# Fitting a nanobody to the RNA-binding protein KhpA

This site on KhpA, from a Desulfobacteraceae bacterium, mixes hydrophobic, polar and charged side chains across strands, loops and a helix. A binder has to cover the greasy groups while compensating any polar ones that it takes out of water.

Target sequence: MGSIPNLIRTIVEEIVDHPEQIQINEVKSSQVTVIELNIAKEDNGLLIGKKGKVITSLRNIVDAAIGKQGMAGRIYFQIIGL

Starting nanobody: EVQLQESGGGLVQAGGSLRLSCAASGSISSYDLAGWYRQAPGKQREVVAVIANDGITLYVDSVKGRFTISRDNAKNTVYLQMNSLKPEDTAVYYCNVQNSDSYEPPEWGKGTLVTVSS

Predicted complex (target, then binder):
């Protein structure tokens, strides 16, 4: 359950300058989970990366992890404010 | 890519109701998730409700029983019925659509202001 949010936090902590401002909220029902990531606004560029490569890689990793865990229902990952 | 336009915001007294609409410039049937979010002054944008293509919904606890999200793919529109409004519901409300298996960012609307007076 907390493995996907913990994976996201672990990765993002190593990318941003203000890891203490990372907020990950999980809002869920029996069939839908929304995972929301908030970071310091000044860290947006670090998370996006050159030509968006960092944020795209993060989404790919998260999507693969969701699929591997065989989690029931649908899990949506959103990065708020980007 | 679609463009989204929210409407239906305004000033309402506590206990009142509003219905927000989110009109898309094109088909939303290919997006499996639609949602409403809100941002109060000085706060981060937060989820209010989401609805999947098959009608499954999720609500944040603070709005359960008061708000109802719906989508009409034939009209390319997402709705948020807001009942029993409270001053703490005051915010700019945004809609979005996204796919769970897409690596692109979600599509967002421009927002509509809801002000609830006591």
């Amino acid at each position: 359950m907390g493995s996907i949010p913990n994976l996201i936090r672990t990765i993002v902590e190593e990318i941003v300058d203000h890891p203490e401002q990372i907020q990950i909220n999980e809002v869920k029902s029996s069939q839908v989970t929304v995972i929301e990531l908030n970071i310091a606004k000044e860290d947006n560029g670090l998370l996006i990366g050159k030509k968006g490569k960092v944020i795209t890689s993060l989404r790919n990793i998260v999507d693969a992890a969701i699929g591997k865990q065989g989690m029931a229902g649908r899990i949506y990952f959103q990065i708020i404010g980007l | 890519e679609v463009q989204l336009q929210e409407s239906g915001g305004g000033l309402v007294q506590a206990g009142g109701s509003l219905r927000l609409s989110c009109a898309a410039s094109g088909s939303i049937s290919s997006y499996d998730l639609a949602g409403w979010y809100r941002q109060a002054p000085g706060k981060q944008r937060e989820v209010v409700a989401v609805i999947a293509n098959d009608g499954i919904t999720l609500y944040v606890d603070s709005v359960k029983g008061r708000f109802t999200i719906s989508r009409d793919n034939a009209k390319n529109t997402v709705y948020l019925q807001m009942n029993s409004l409270k001053p703490e519901d005051t915010a700019v409300y945004y809609c979005n659509v996204q796919n769970s298996d897409s690596y692109e960012p979600p599509e967002w609307g421009k927002g509509t202001l809801v002000t609830v007076s006591s």

All structures and binding outcomes here were computed, and none was measured. Residues are numbered sequentially along each chain, not by an antibody scheme. Each mutant was built on the incumbent, the best design up to that point, and edited positions always belong to the binder.

## Leucine 58 to isoleucine, glutamine 98 to glutamate

In CDR2, Leu58 lay against target Val27, Lys28, Ser29 and Val32. In CDR3, Gln98 hydrogen-bonded to target Gln78. Relative to the incumbent, the pair was predicted to disfavor complex formation and was dropped. No reliable pose emerged to show whether the altered branching or the new charge was responsible.

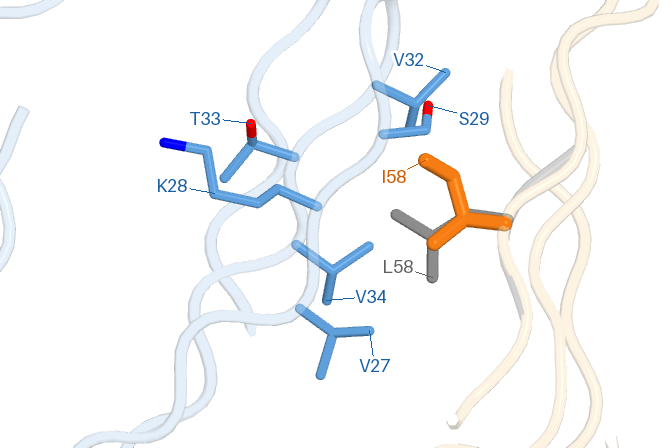
Leucine 58 (gray) to isoleucine (orange), laid onto the earlier pose beside target Val27, Lys28, Ser29 and Val32 (blue). Here and below, any dashes link polar atoms that lie close in one sampled model; some don't hold up in repeat predictions, and the text doesn't count them.

## Serine 102 to proline, glutamate 104 to serine

Neither CDR3 residue had a stable target contact. Predicted affinity improved, and both edits were carried forward. Pro102 settled against Arg59 and Asn60 of the target helix. Binder Asp32 and Asn96 gained hydrogen bonds to target Tyr76 and Gln78, respectively. Proline may have stiffened the loop while supplying a packing surface, although its effect was not separated from that of Ser104, which found no partner.

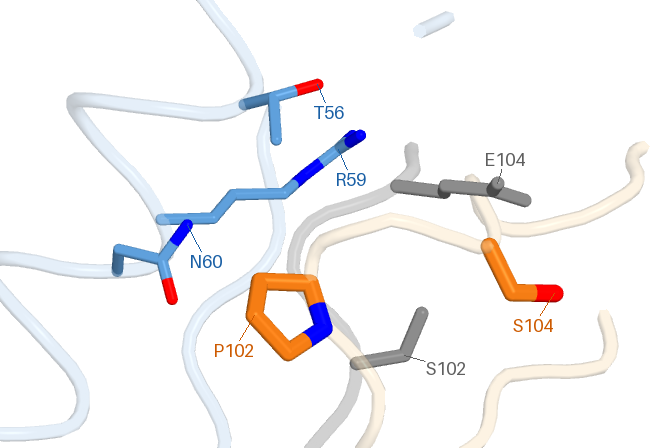
Serine 102 to proline and glutamate 104 to serine, overlaid on the new pose near target Thr56, Arg59 and Asn60.

## Serine 30 to isoleucine, proline 106 to asparagine

Ser30 in CDR1 had no lasting contact, while Pro106 in CDR3 rested on target Arg59. Computed binding weakened, and the incumbent stayed. Asn106 only grazed that arginine, and Ile30 offered no contact in return, a possible net loss of packing in this background.

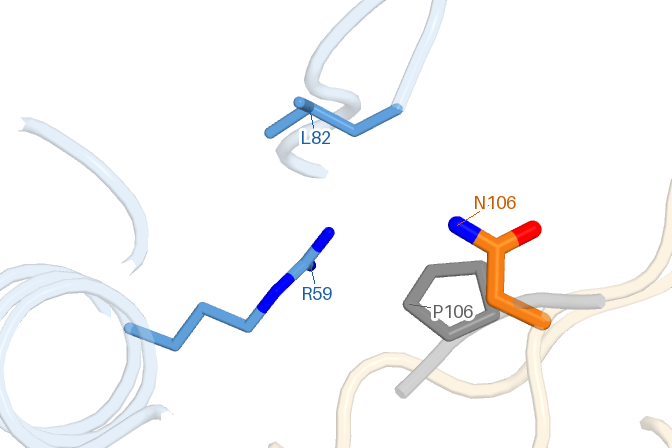
Proline 106 to asparagine, with target Arg59 and Leu82.

## Alanine 52 to serine, aspartate 54 to glutamate, asparagine 96 to arginine, tyrosine 103 to arginine

In CDR2, Ala52 skimmed target Arg74 and Tyr76, and Asp54 formed a salt bridge with that arginine. In CDR3, Asn96 bonded to target Gln78, and Tyr103 covered target Thr56 and Asn60. The edits rendered the binder less potent in prediction and were discarded. The salt bridge and most of the tyrosine's contacts vanished. Arg96 also brought positive charge close to target Arg59, a plausible source of repulsion.

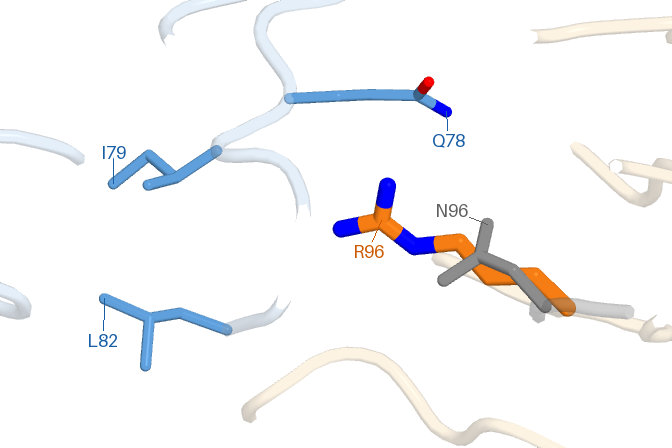
Asparagine 96 to arginine, with target Gln78, Ile79 and Leu82.

## Isoleucine 56 to histidine, glutamine 98 to valine

Ile56 in CDR2 touched target Gln31, and Gln98 bonded to target Gln78. The mutant was expected to bind less avidly and was set aside. His56 added a hydrogen bond to target Gln31, while Val98 kept only the packing. Binder Asp32 and Asp54 lost their polar links, but neither edit could be singled out as the cause.

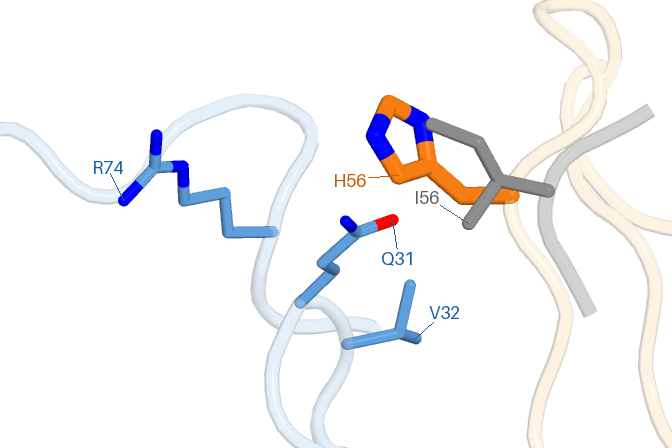
Isoleucine 56 to histidine, with target Gln31, Val32 and Arg74.

## Alanine 34 to leucine, glycine 55 to aspartate

Neither Ala34 in CDR1 nor Gly55 in CDR2 engaged the target. In the model, the edits seemed to disfavor complex formation, and the incumbent held. The new residues made no contact either. Binder Asp32 lost its bond to target Tyr76, which suggested an indirect effect on loop shape.

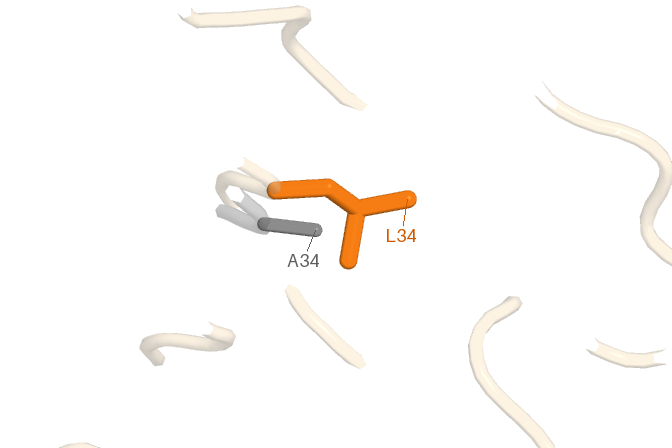
Alanine 34 to leucine, with no target residue close enough to draw.

## Alanine 34 to leucine, alanine 52 to threonine, serine 104 to lysine, proline 106 to asparagine

Ala34 and Ser104 lacked partners, Ala52 brushed target Arg74 and Tyr76, and Pro106 leaned on target Arg59. Modelled affinity improved, and all four edits entered the incumbent.

Thr52 packed against target Tyr76, probably helped by its extra bulk. Asn106 hydrogen-bonded to target Gln78 and the backbone of Leu82, as a proline side chain cannot. Leu34 and Lys104 made no steady contact, and binder Asp54 lost its salt bridge. Both Leu34 and Asn106 had appeared in rejected mutants, so any benefit from them may have depended on the accompanying edits.

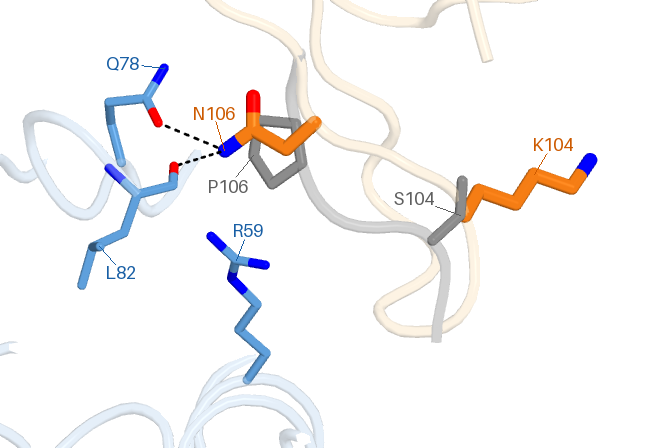
Proline 106 to asparagine and serine 104 to lysine, with target Arg59, Gln78 and Leu82.

## Glutamine 98 to leucine, serine 100 to valine

Gln98 now bonded to the backbone of target Phe77, and Ser100 just reached target Asp63. Computed binding strengthened, and the pair was kept. Both new CDR3 side chains lay against target Tyr76. Surrounding that aromatic ring with aliphatic groups probably outweighed the lost hydrogen bond.

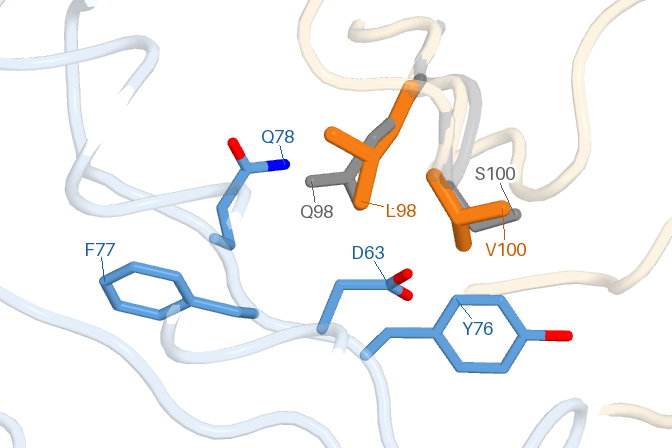
Glutamine 98 to leucine and serine 100 to valine, with target Asp63, Tyr76, Phe77 and Gln78.

## Asparagine 99 to arginine, lysine 104 to serine

Neither CDR3 position held a target contact. The edits lowered predicted potency and were dropped. Their replacements were also unengaged, but binder Asn106 lost its bond to target Leu82, and binder Trp108 left target Gly81. A shift in the loop may have loosened its hold on the target's C-terminus.

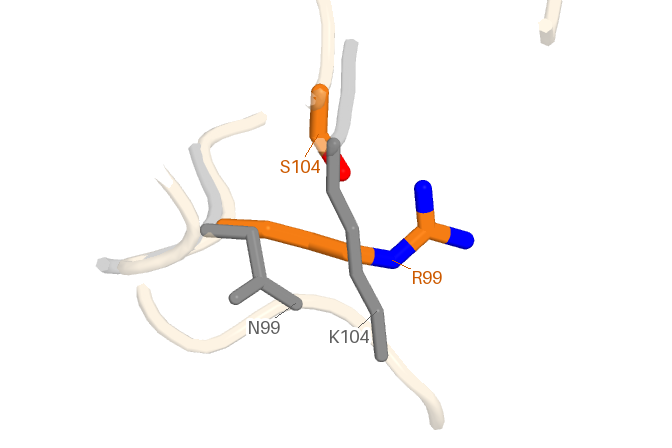
Asparagine 99 to arginine and lysine 104 to serine, with no target residue in range.

## Aspartate 101 to glycine, lysine 104 to serine

Asp101 and Lys104 had no persistent partners. The mutant was predicted to bind less avidly and was not kept. The Gly101 backbone bonded to target Asp63 and Ser104 grazed target Arg59, but binder Pro102 and Tyr103 lost packing against the helix. Glycine's flexibility may have let CDR3 rearrange.

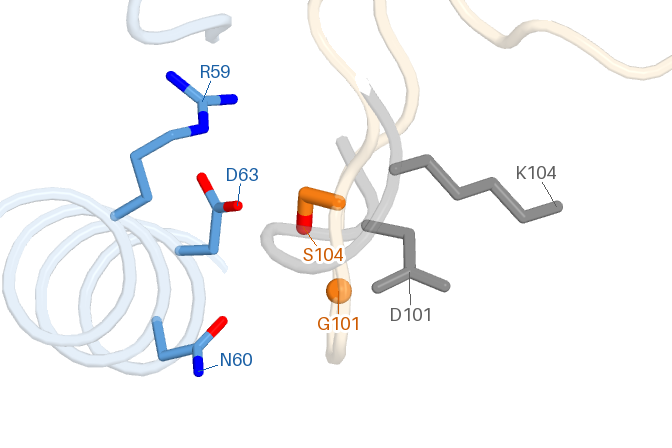
Aspartate 101 to glycine and lysine 104 to serine, with target Arg59, Asn60 and Asp63.

## Asparagine 53 to serine, lysine 104 to serine

Asn53 in CDR2, like Lys104, made no regular contact. The pair was computed to disfavor complex formation strongly and was rejected. Neither serine engaged the target. Binder Asp54 regained its salt bridge, while Asn96 and Val100 let go of target Gln78 and Tyr76. Contacts at the edited positions did not explain so large a drop.

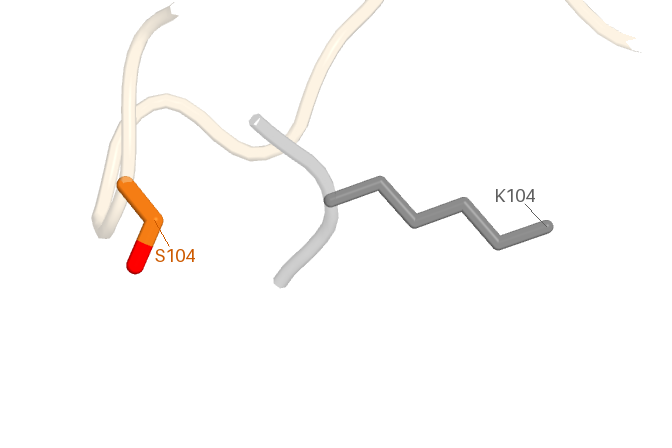
Lysine 104 to serine, overlaid on the new pose with no target residue nearby.

## Asparagine 53 to serine, aspartate 101 to glycine

Both original residues lacked stable contacts. Predicted affinity worsened sharply, leaving the incumbent in place. Ser53 brushed target Arg74, and Gly101 had no partner. Binder Asn96 and Asn106 lost their hydrogen bonds to the target, so the replaced residues may have supported loop geometry.

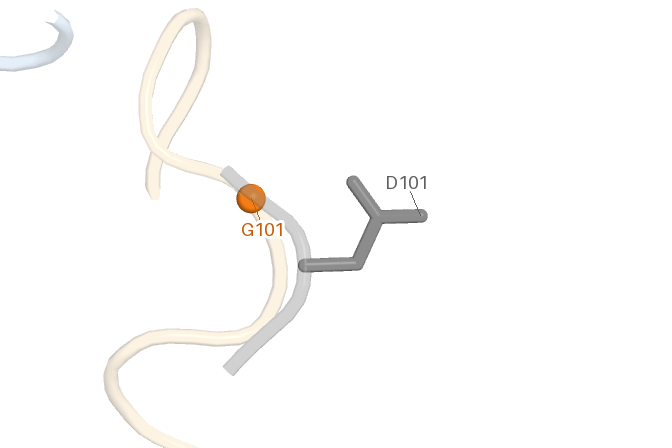
Aspartate 101 to glycine, overlaid on the new pose with no target residue nearby.

## Leucine 34 to alanine, valine 100 to alanine, aspartate 101 to glycine, proline 102 to aspartate

Val100 touched target Tyr76, Pro102 met target Arg59 and Asn60, and the other two had no partners. Computed binding weakened greatly, and the set was discarded. Ala100 retained its contact, but Gly101 and Asp102 only skimmed the target, and binder Leu98 left the tyrosine. Smaller residues and the missing proline probably slackened CDR3.

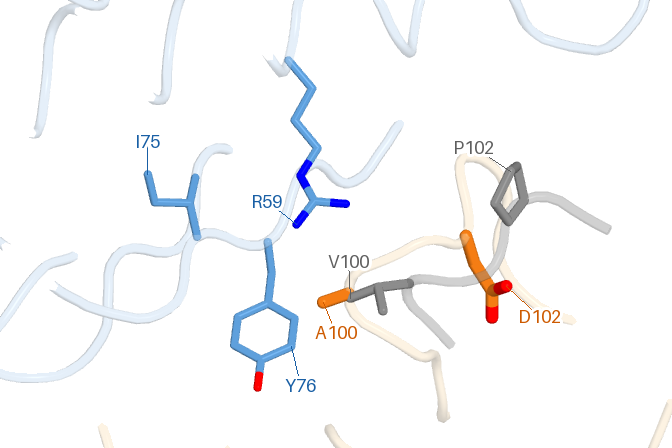
Valine 100 to alanine and proline 102 to aspartate, overlaid on the new pose near target Arg59, Ile75 and Tyr76.

## Aspartate 32 to glutamate, leucine 58 to phenylalanine

Asp32 in CDR1 grazed target Tyr76, and Leu58 occupied the patch around target Val27 and Val32. The edits made the binder far less potent in prediction and were dropped. No trustworthy pose was found. A rigid ring might fit that patch poorly, but this remained conjecture.

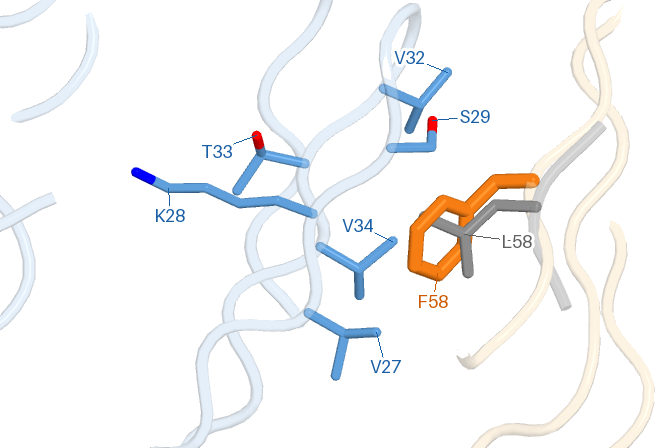
Leucine 58 to phenylalanine, with target Val27, Lys28, Ser29 and Val32.

## Aspartate 32 to asparagine, proline 102 to asparagine

Asp32 lightly touched target Tyr76, and Pro102 sat against target Arg59 and Asn60. The mutant was expected to bind far less avidly and was rejected. Asn32 kept the glancing contact, whereas Asn102 had none, and binder Asn106 and Trp108 lost their links to target Gln78. Removing the proline looked the likelier cause.

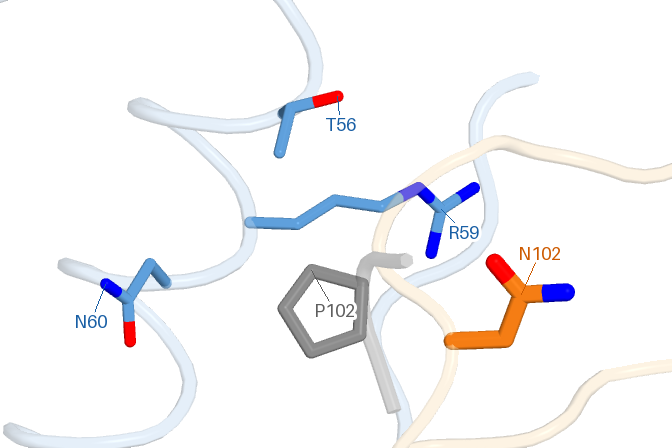
Proline 102 to asparagine, with target Thr56, Arg59 and Asn60.

## Valine 100 to alanine, asparagine 106 to threonine

Val100 rested on target Tyr76, and Asn106 bridged target Gln78 and Leu82. The pair was predicted to disfavor complex formation heavily, and the incumbent stayed. Ala100 lost contact, and Thr106 made neither hydrogen bond. Both replacements may have been too short to maintain the arrangement, and binder Tyr37, Arg45 and Thr52 also lost packing.

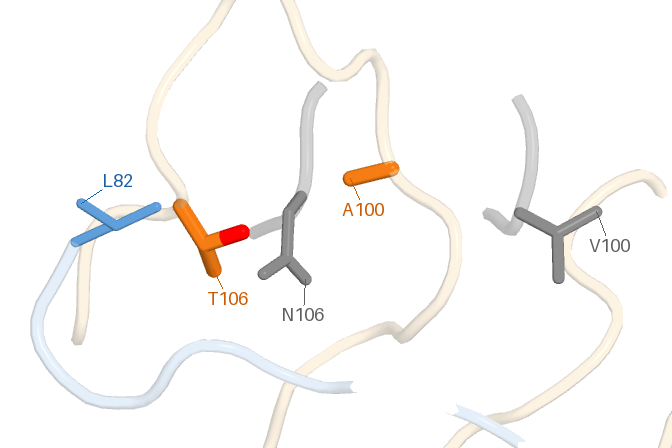
Asparagine 106 to threonine and valine 100 to alanine, overlaid on the new pose with target Leu82.

## Aspartate 32 to glutamate, leucine 98 to isoleucine, proline 102 to tyrosine, tyrosine 103 to serine

Leu98 and, faintly, Asp32 touched target Tyr76, while Pro102 and Tyr103 held the helix. Modelled affinity fell steeply, and no edit was kept. Tyr102 hydrogen-bonded to target Arg59 and the backbone of Phe77, but Ser103 had no partner and Ile98 moved to target Gln78. The new bonds apparently could not repay the disrupted packing.

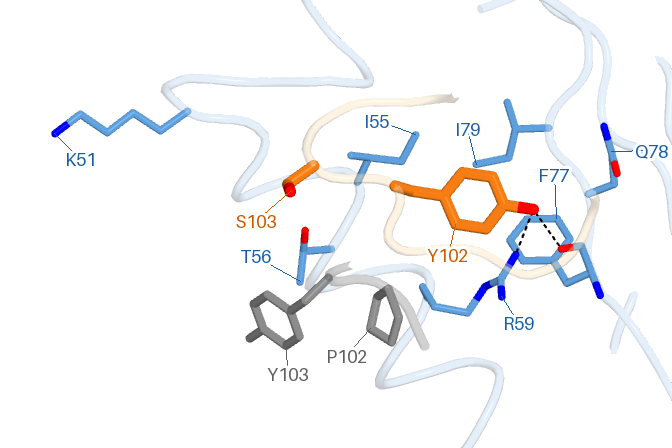
Proline 102 to tyrosine and tyrosine 103 to serine, overlaid on the new pose near target Ile55, Thr56, Arg59 and Phe77.

## Leucine 33 to lysine, leucine 58 to asparagine, asparagine 96 to aspartate, leucine 98 to arginine

Leu33 in CDR1 and Leu98 contacted target Tyr76, Leu58 covered the patch at target Val27, and Asn96 bonded to target Gln78. Computed binding was far weaker, and the mutant was discarded. It gave no dependable pose. Replacing three interface leucines with polar or charged groups plausibly made burial costly.

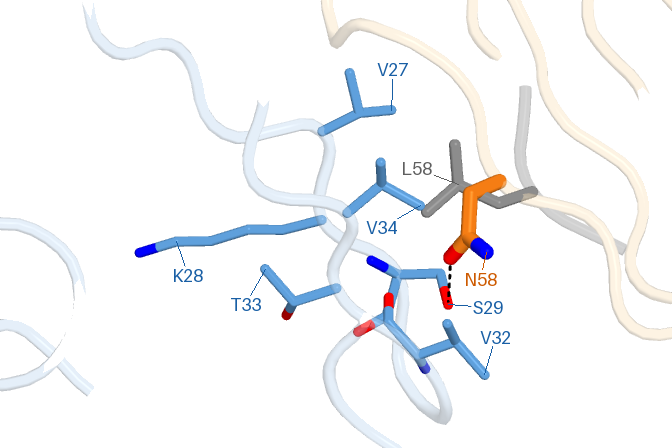
Leucine 58 to asparagine, with target Val27, Lys28, Ser29 and Val32.

## Leucine 33 to lysine, asparagine 96 to histidine, leucine 98 to valine, valine 100 to histidine

Leu33, Leu98 and Val100 clustered on target Tyr76, while Asn96 held target Gln78. The edits rendered the binder much less potent in the model and were dropped. The pose was too uncertain to assign contacts, though disruption of the hydrophobic cluster was a reasonable guess.

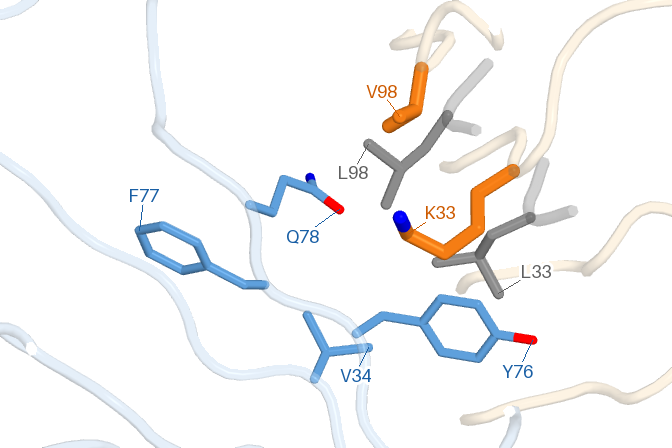
Leucine 33 to lysine and leucine 98 to valine, with target Val34, Tyr76, Phe77 and Gln78.

## The resulting design and what KhpA favors

The best design was the incumbent formed by glutamine 98 to leucine and serine 100 to valine. It also carried Leu34, Thr52, Pro102, Lys104 and Asn106. Its predicted binding was far better than that of the start, with moderate confidence in the interface.

Final sequence: EVQLQESGGGLVQAGGSLRLSCAASGSISSYDLLGWYRQAPGKQREVVAVITNDGITLYVDSVKGRFTISRDNAKNTVYLQMNSLKPEDTAVYYCNVLNVDPYKPNEWGKGTLVTVSS

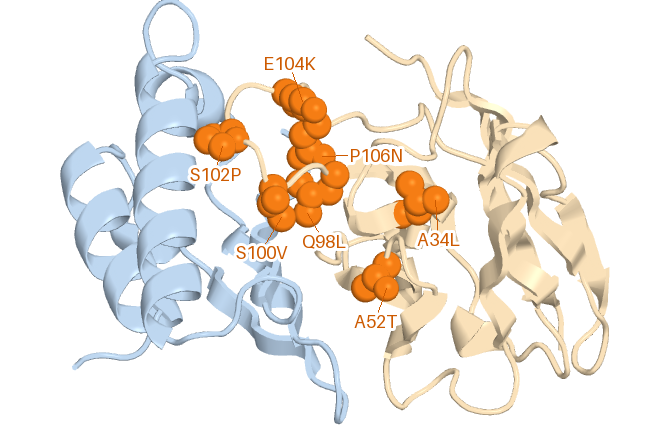
The final complex, with the target pale blue, the binder pale orange and side chains that differ from the start as orange spheres.

The predictions favored nonpolar packing around target Tyr76, supplied by binder Leu33, Thr52, Leu98 and Val100. Target Gln78 suited neutral hydrogen-bonding partners, namely binder Tyr37, Asn96 and Asn106, while binder Trp108 covered the neighboring C-terminus. Against the helix, the preferred pair was rigid Pro102 and aromatic Tyr103. Binder Val47, Val50, Ile56 and Leu58 provided aliphatic cover for the stretch from target Val27 to Glu36.

The predictions disfavored mutants that put charge into the hydrophobic contacts, replaced binder Leu58, Asn96 or Pro102, introduced glycine at 101, or exchanged Lys104 for serine. Regaining a salt bridge to target Arg74 never rescued a mutant that had lost packing elsewhere. Because every mutant combined edits, these preferences are firmer for the combinations than for any single residue.